# A minibinder against a Trichococcus flocculiformis DNA alkylation repair protein

The binder covered a mostly helical surface on a DNA alkylation repair protein from Trichococcus flocculiformis. This surface combined an aliphatic patch with exposed aromatic rings, bordered by charged and polar side chains. All structures and binding outcomes here were computed predictions, and none was measured.

Target sequence: GFKSKTDTVLLEEIIKNNLNQKEFFINKAIGWSLRDFSKTNPVWVRAFISAHKDDLSSLSIREGSKYV

Starting binder, 88 residues: NEEEEELSEEEQEKIAEFIEKKIRELAKKLKGVDDAVVLPILWLYFGEYISGKEKNKKIKEVIKKYLGLVKETLDEVEEFVKKVKESQ

A model of the two together, with the target as the first chain:
């Protein structure tokens, strides 16, 4: 598997490439991804959501912030 | 051409619920490599695939060694999507 530091950089890059999308499945995936990663690194997820609040869909924010 | 009739909200949530279930089942098969980031990346891969979006090449690199199992799961998801559309 990936090292925690390396995985976070890759995860951030992939999510950023999918911001400002109307597609339900992409926005759901972003939300689920943030929610799942928050079990490992909630501080990072809170910071990411705060930094990108204007670019994340409401669906992604709602799903991604469930544990943070 | 990617212009199709949209799934209803109810159908979308049903499909998303199925995808989450199947990805969690897939994770149990990925012995010794259950990394907290790998699972979110798989979810994003499936989201991109179902949406018809151009797939991120870096996601493919991450899942390369699991492609057989990922393909099996993707086939199940595609079949489920087909069934949901047929029940309209």
């Amino acid at each position: 598997g990936f090292k925690s530091k390396t995985d976070t950089v890759l995860l951030e890059e992939i999510i950023k490439n999918n911001l400002n999308q109307k597609e339900f499945f992409i926005n759901k995936a972003i939300g689920w991804s943030l929610r799942d990663f928050s079990k490992t690194n909630p501080v990072w997820v809170r910071a990411f959501i705060s930094a990108h609040k204007d670019d994340l869909s409401s669906l992604s924010i709602r799903e991604g912030s469930k544990y943070v | 051409n990617e212009e199709e009739e949209e799934l209803s909200e109810e159908e979308q949530e049903k499909i998303a619920e199925f995808i989450e279930k199947k990805i969690r089942e897939l994770a149990k098969k990925l012995k010794g490599v259950d990394d907290a980031v790998v699972l979110p990346i798989l979810w994003l891969y499936f989201g991109e695939y179902i949406s018809g979006k151009e797939k991120n090449k870096k996601i493919k690199e991450v899942i390369k060694k699991y492609l057989g199992l990922v393909k099996e799961t993707l086939d199940e998801v595609e079949e489920f999507v087909k069934k949901v559309k047929e029940s309209q």

The binder's first helix lay against target Phe24, Phe25 and Trp32, while its second crossed target Leu10, Leu11, Ile14 and Ser33. Each mutant was made from, and compared with, the best design so far, called the baseline.

## 1. Ala36 to Pro

Binder Ala36, in the loop just before helix 2, touched target Thr40. The Pro variant was predicted to bind more strongly, and it became the baseline.

Proline kept that contact and reached target Phe2, while binder Leu39 met target Asp36. Its ring restricts the backbone and may have steadied the start of the helix.

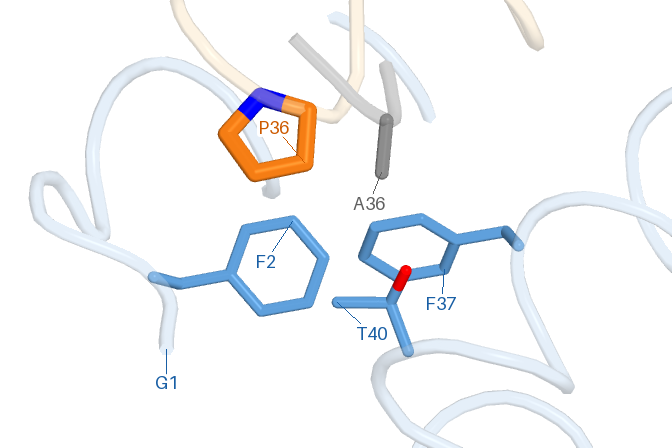
Ala36 to Pro, with the old side chain gray, the new one orange, and target residues including Phe2, Phe37 and Thr40 blue. Only one of the repeated predictions is pictured each time, with dashes for its possible hydrogen bonds; only those that persist from model to model count as bonds in the text.

## 2. Val62 to Phe

Val62, in binder helix 3, rested on target Leu10. The binder with Phe was a comparable predicted hit, so the baseline stood.

The larger ring found no new partner. Binder Pro36 lost target Phe2 at no evident cost, suggesting that this contact was not the main benefit of the proline.

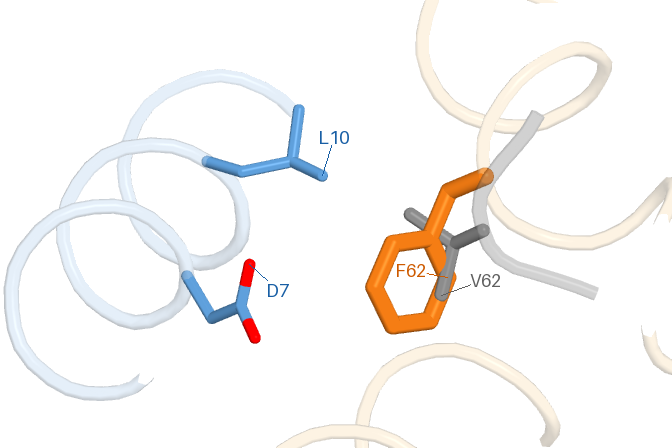
Val62 to Phe beside target Asp7 and Leu10.

## 3. Ile15 to Val, Ile23 to Leu, Trp43 to Met, Ser51 to Thr

In binder helix 1, Ile15 touched target Phe25 and Ile23 had no steady partner. In helix 2, Trp43 met target Trp32 and Ser33, and Ser51 met target Glu23 and Ile26. The variant showed improved predicted binding, and all four swaps were kept.

Leu23 now reached target Trp32, and Met43 lay against target Trp32 and Asp36. Val15 and Thr51 kept the old partners. Aliphatic side chains may have fitted better around the target's indole ring, though no swap was tested alone.

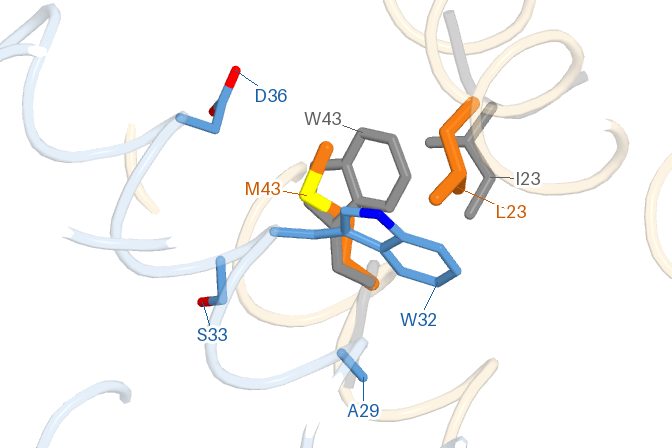
Trp43 to Met and Ile23 to Leu near target Trp32, Ser33 and Asp36.

## 4. Asn56 to Ser

Binder loop residue Asn56 only grazed target Ile14 and Asn17. With Ser, predicted affinity was retained, and the baseline stayed.

Serine brushed the same residues just as lightly, which probably explains why shortening the side chain mattered little.

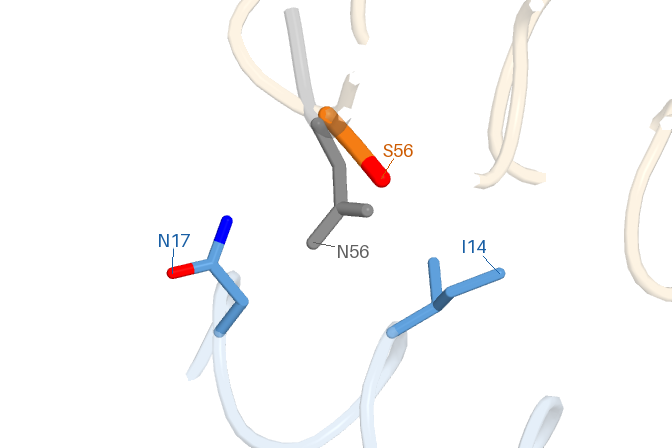
Asn56 to Ser near target Ile14 and Asn17.

## 5. Ile41 to Leu

Ile41, in binder helix 2, sat against target Leu10 and Ile14. For Leu, the computed binding verdict was unfavorable, and the swap was dropped.

Leucine touched target Leu10 and Leu11 but left Ile14, and binder Lys53 lost its salt bridge to target Glu23. Since the two isomers are similarly hydrophobic, isoleucine's branching near the backbone probably suited this patch better.

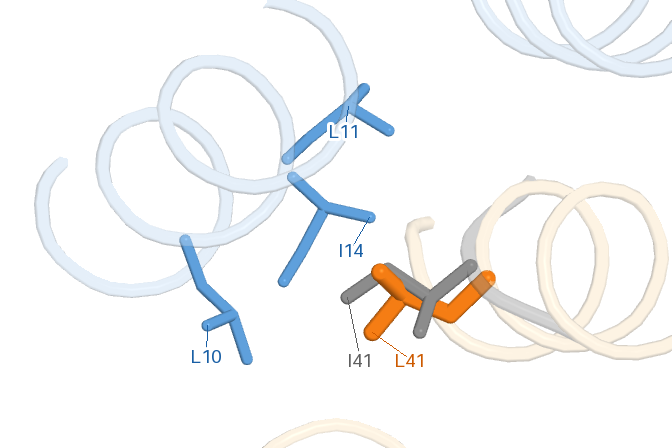
Ile41 to Leu against target Leu10, Leu11 and Ile14.

## 6. Leu23 to Gln, Asp34 to Met, Ile50 to Thr, Lys53 to Trp

Binder Leu23, Asp34 and Ile50 touched target Trp32, Lys3 and Phe25 respectively, and Lys53 formed a salt bridge with target Glu23. Together the swaps greatly decreased predicted affinity and were discarded.

Gln23 and Thr50 stayed on the aromatic rings, where polar groups were probably a poor match. Met34 had no steady partner, and Trp53 traded the salt bridge for target Gln21 and Ile26. Any of these could have contributed.

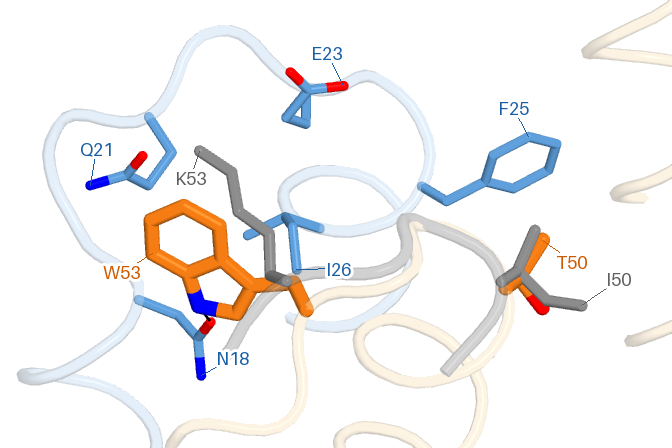
Lys53 to Trp and Ile50 to Thr near target Gln21, Glu23, Phe25 and Ile26.

## 7. Thr51 to Gln

Thr51, at the end of binder helix 2, contacted target Glu23 and Ile26. The Gln variant was computed to bind about as strongly, and Thr stayed.

Glutamine kept both partners, reached target Phe25 and hydrogen-bonded to its backbone. The cost of ordering and desolvating a flexible polar side chain may have cancelled that gain.

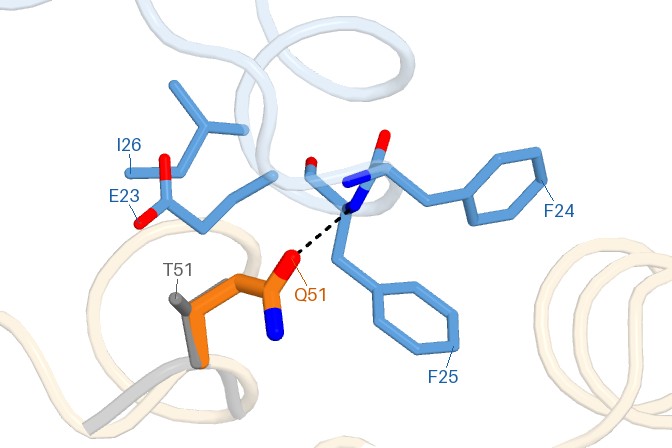
Thr51 to Gln beside target Glu23, Phe25 and Ile26.

## 8. Leu7 to Phe

Leu7, in the binder's N-terminal loop, leaned on target Phe25. The binder with Phe was modelled as a hit comparable to the baseline and was not adopted.

The new ring met the same residue, suggesting that either hydrophobic side chain could cover it.

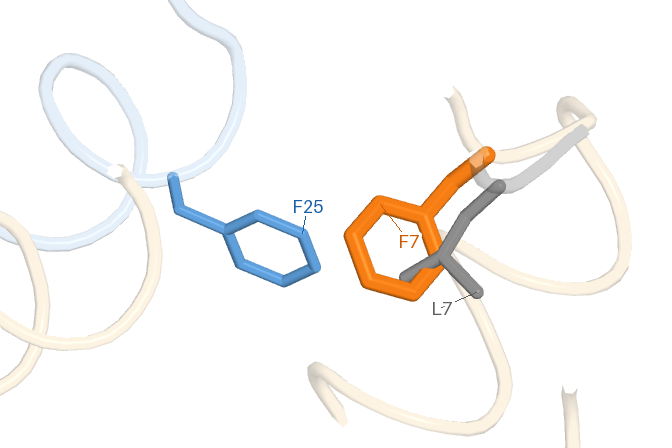
Leu7 to Phe beside target Phe25.

## 9. Gln12 to Met, Ile41 to Met, Gly47 to Asn, Glu48 to Leu

Binder Gln12 touched target Phe24 and Phe25, and Ile41 touched target Leu10 and Ile14. Farther along helix 2, Gly47 skimmed target Phe25, Ile26 and Ala29, and Glu48 hydrogen-bonded to target Asn18. The variant showed sharply reduced predicted binding and was set aside.

Met12 kept its partners, Met41 exchanged target Ile14 for Leu11, and Leu48 gave up the hydrogen bond and met target Ile26. Asn47 pressed on target Phe25 and Ala29, while binder Ile19 and Leu23 lost target Trp32. Filling the space beside glycine may have shifted the binder, although the swaps' effects could not be separated.

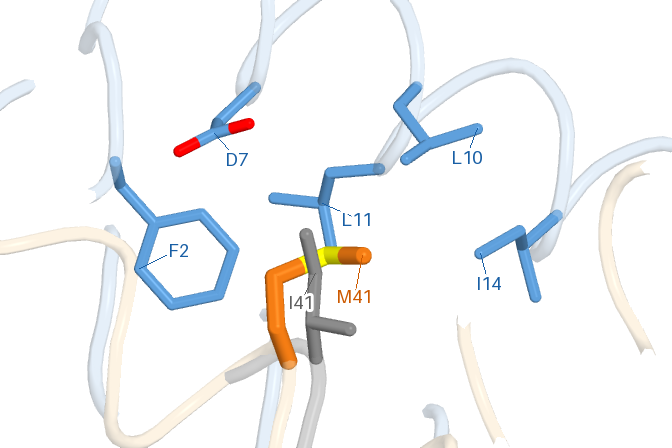
Ile41 to Met near target Leu10, Leu11 and Ile14.

## 10. Leu23 to Phe, Pro36 to Ala, Leu39 to Phe, Ile50 to Leu

These binder residues touched target Trp32, Thr40, Asp36 and Phe25, in that order. Predicted affinity was greatly diminished, and the baseline held.

Phe23 lost target Trp32, while the other swapped residues kept their partners. Binder Val37 also left target Leu11, and binder Pro40 left target Phe37. Removing the previously helpful proline probably contributed, perhaps along with a poor fit of Phe23.

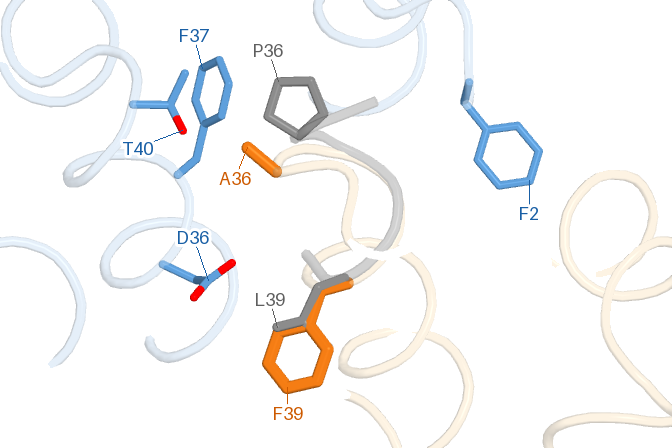
Pro36 to Ala and Leu39 to Phe near target Asp36, Phe37 and Thr40.

## 11. Glu13 to Gln, Asp34 to Asn, Asp35 to Arg, Val37 to Tyr

Binder Glu13 touched target Phe24, Asp34 touched target Lys3, and Asp35 sat near the like-charged target Asp7. Binder Val37 nestled against target Asp7, Leu11 and Phe37. The modelled binding verdict was unfavorable, so nothing was kept.

Gln13, Asn34 and Arg35 had no steady partners, so the charge reversal yielded no salt bridge. Tyr37 retained only target Asp7 and may have been too large for valine's hydrophobic niche.

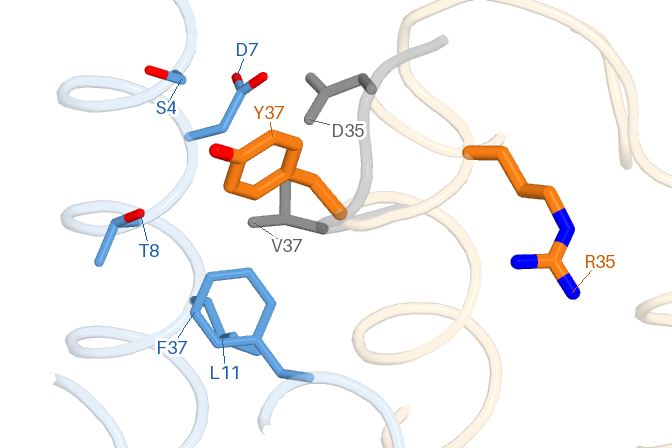
Val37 to Tyr and Asp35 to Arg near target Asp7, Leu11 and Phe37.

## 12. Pro36 to Ile, Gly47 to Phe

Binder Pro36 rested on target Thr40, and Gly47 lay lightly against target Phe25, Ile26 and Ala29. The pair of swaps severely decreased predicted affinity and was dropped.

The mutant could not be placed reliably on the target, so its contacts were unknown. Lost loop rigidity and crowding by the new ring were both plausible causes.

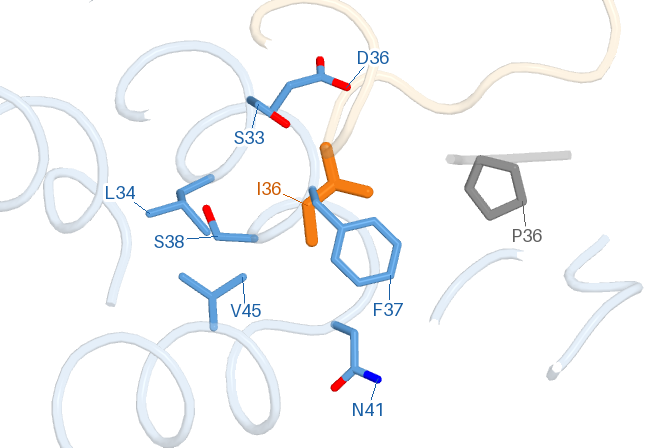
Pro36 to Ile, with the mutant laid onto the baseline's pose, near target Ser33, Asp36 and Phe37.

## 13. Glu2 to Asn, Ile50 to Leu

Glu2, in the binder's N-terminal loop, had no steady partner, and Ile50 in helix 2 touched target Phe25. This variant was predicted to bind more strongly, and it took over as the baseline.

Asn2 remained free and Leu50 stayed on target Phe25. However, binder Glu4 gained contact with target Glu23 and Phe24, including a hydrogen bond to the Phe24 backbone. A less acidic tail may have settled more easily there, or leucine may have adjusted the local packing. Neither swap was isolated.

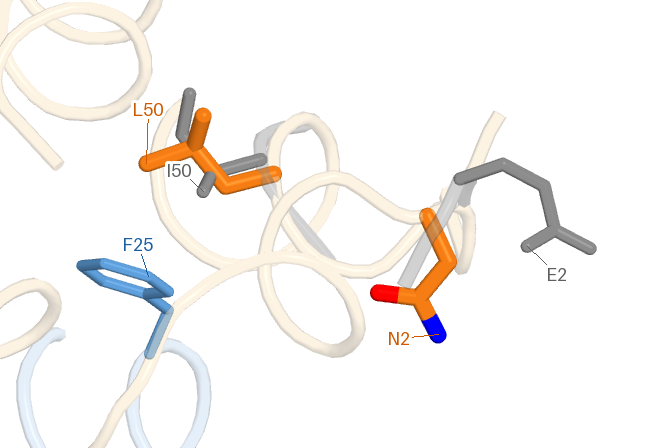
Ile50 to Leu and Glu2 to Asn, shown with target Phe25.

## 14. Glu4 to Pro, Ala16 to Val, Glu20 to Ile, Gly47 to Asn

Binder Glu4 hydrogen-bonded to the backbone of target Phe24 and Phe25, and Gly47 grazed target Phe25, Ile26 and Ala29. In helix 1, Ala16 touched target Phe24, Lys28 and Trp32, while Glu20 lay on target Trp32 and paired with target Arg35. The variant showed much weaker predicted binding and was discarded.

Pro4 lost the hydrogen bonds and Ile20 lost the salt bridge. Val16 now met target Phe25 and Lys28, and Asn47 met target Phe25 and Ala29. Missing polar anchors and added bulk may both have hurt.

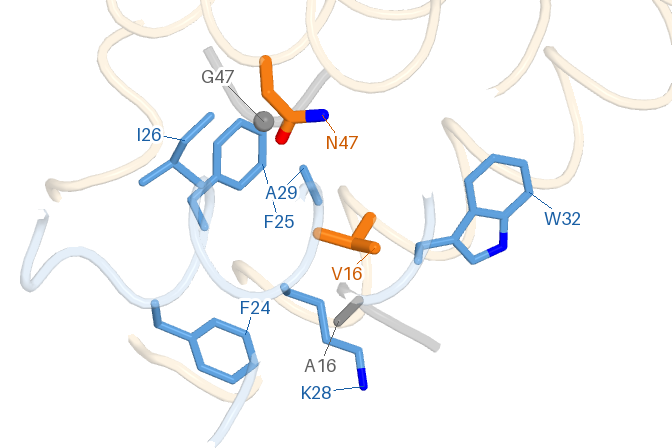
Ala16 to Val and Gly47 to Asn near target Phe24, Phe25, Lys28 and Ala29.

## 15. Gln12 to Trp, Ala16 to Met, Pro36 to Trp, Leu39 to His

Binder Gln12 lay on target Phe24 and Phe25, and Ala16 on target Phe24, Lys28 and Trp32. Binder Pro36 touched target Phe37 and Thr40, and Leu39 touched target Asp36. This binder was a far weaker predicted hit, and the baseline stayed.

Trp12 kept its partners, Trp36 added target Ser4, and His39 moved to target Trp32. Met16 left target Phe24 and added Phe25 and Ala29, while binder Glu4 lost target Glu23 and Phe24. The larger side chains may have propped the surfaces apart despite finding new neighbors.

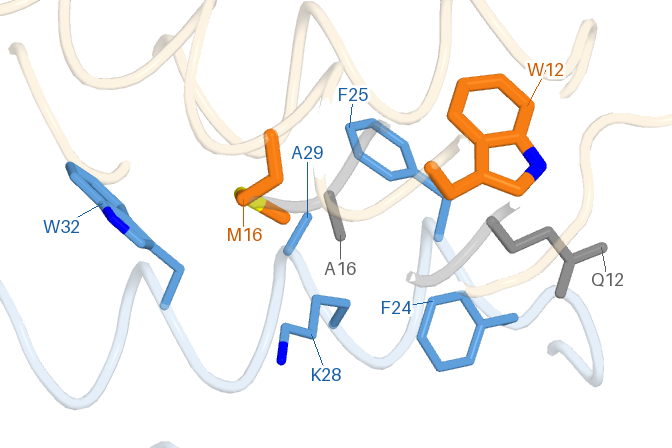
Ala16 to Met and Gln12 to Trp near target Phe24, Phe25, Lys28 and Trp32.

## 16. Ala16 to Leu

The methyl group of binder Ala16 sat among target Phe24, Lys28 and Trp32. With Leu, predicted affinity fell far below the baseline, and Ala stayed.

Leucine kept those partners and added target Phe25, but binder Glu4 again lost target Glu23 and Phe24. This lone swap suggested that the site had little spare room, consistent with the mutants carrying Val or Met there.

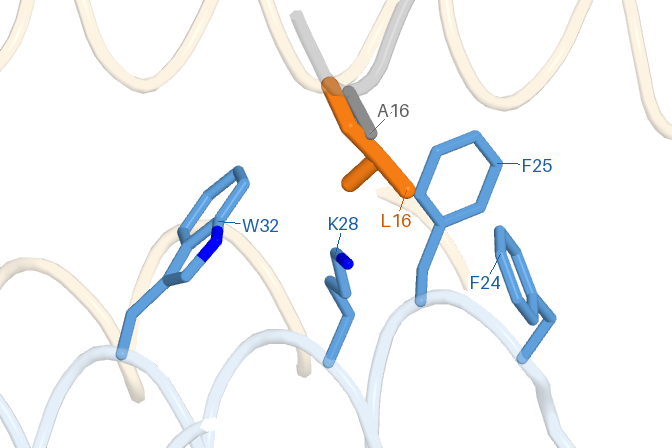
Ala16 to Leu among target Phe24, Phe25, Lys28 and Trp32.

## 17. Val15 to Leu, Val37 to Lys, Ile41 to Leu, Glu61 to Met

Binder Val15 touched target Phe25, and Val37 touched target Asp7, Leu11 and Phe37. Binder Ile41 covered target Leu10, Leu11 and Ile14, while Glu61 in helix 3 had no steady partner. The computed binding verdict was strongly unfavorable, and the swaps were dropped.

Leu15 kept its partner and Met61 found none. Lys37 retained only target Asp7, Leu41 again lost target Ile14, and binder Glu4 slipped off target Glu23 and Phe24. Ile41 to Leu had been unfavorable alone, and a charge in valine's niche probably added to the loss.

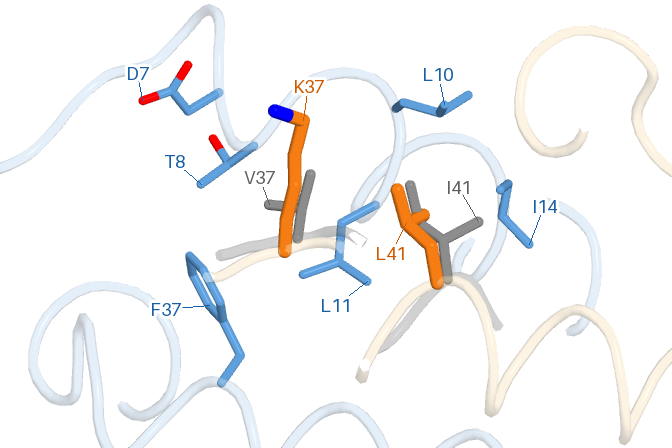
Val37 to Lys and Ile41 to Leu near target Asp7, Leu11, Ile14 and Phe37.

## The final design and what the target wants

The best design was mutant 13, predicted to bind far better than the start. It carried Glu2 to Asn, Ile15 to Val, Ile23 to Leu, Ala36 to Pro, Trp43 to Met, Ile50 to Leu and Ser51 to Thr.

Final sequence: NNEEEELSEEEQEKVAEFIEKKLRELAKKLKGVDDPVVLPILMLYFGEYLTGKEKNKKIKEVIKKYLGLVKETLDEVEEFVKKVKESQ

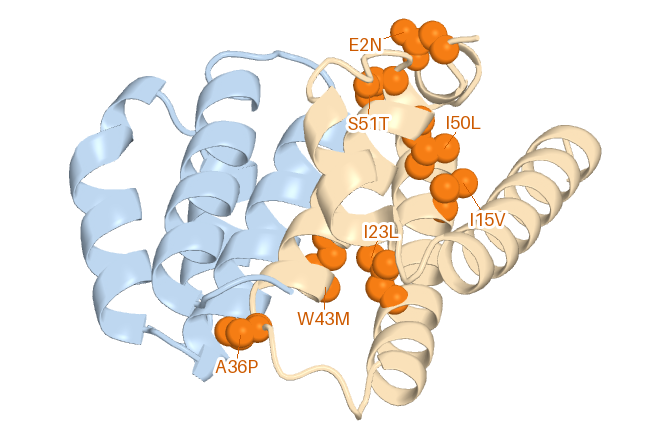
The final complex, with the target pale blue, the binder pale orange and the side chains that differ from the start as orange spheres.

The predictions favored Pro36 leading into binder helix 2, with beta-branched Val37 and Ile41 on the hydrophobic patch of target Leu10, Leu11, Ile14 and Phe37. Binder Pro40 and Leu44 were central to the interface but were never varied. Nonpolar binder side chains suited the target's rings: Ile19, Leu23 and Met43 around target Trp32, and Leu7, Val15 and Leu50 around target Phe25.

At the rim, the favored design had hydrogen bonds from binder Glu4 to the backbone of target Phe24 and Phe25, and from binder Glu48 to target Asn18. Binder Glu20 and Lys53 formed salt bridges with target Arg35 and Glu23 respectively.

The clearest changes to avoid in the binder were enlarging Ala16 and swapping Ile41 to Leu. On the weaker evidence of combined swaps, the predictions also favored keeping Gly47 small, Leu23 and Val37 aliphatic, and the polar anchors intact.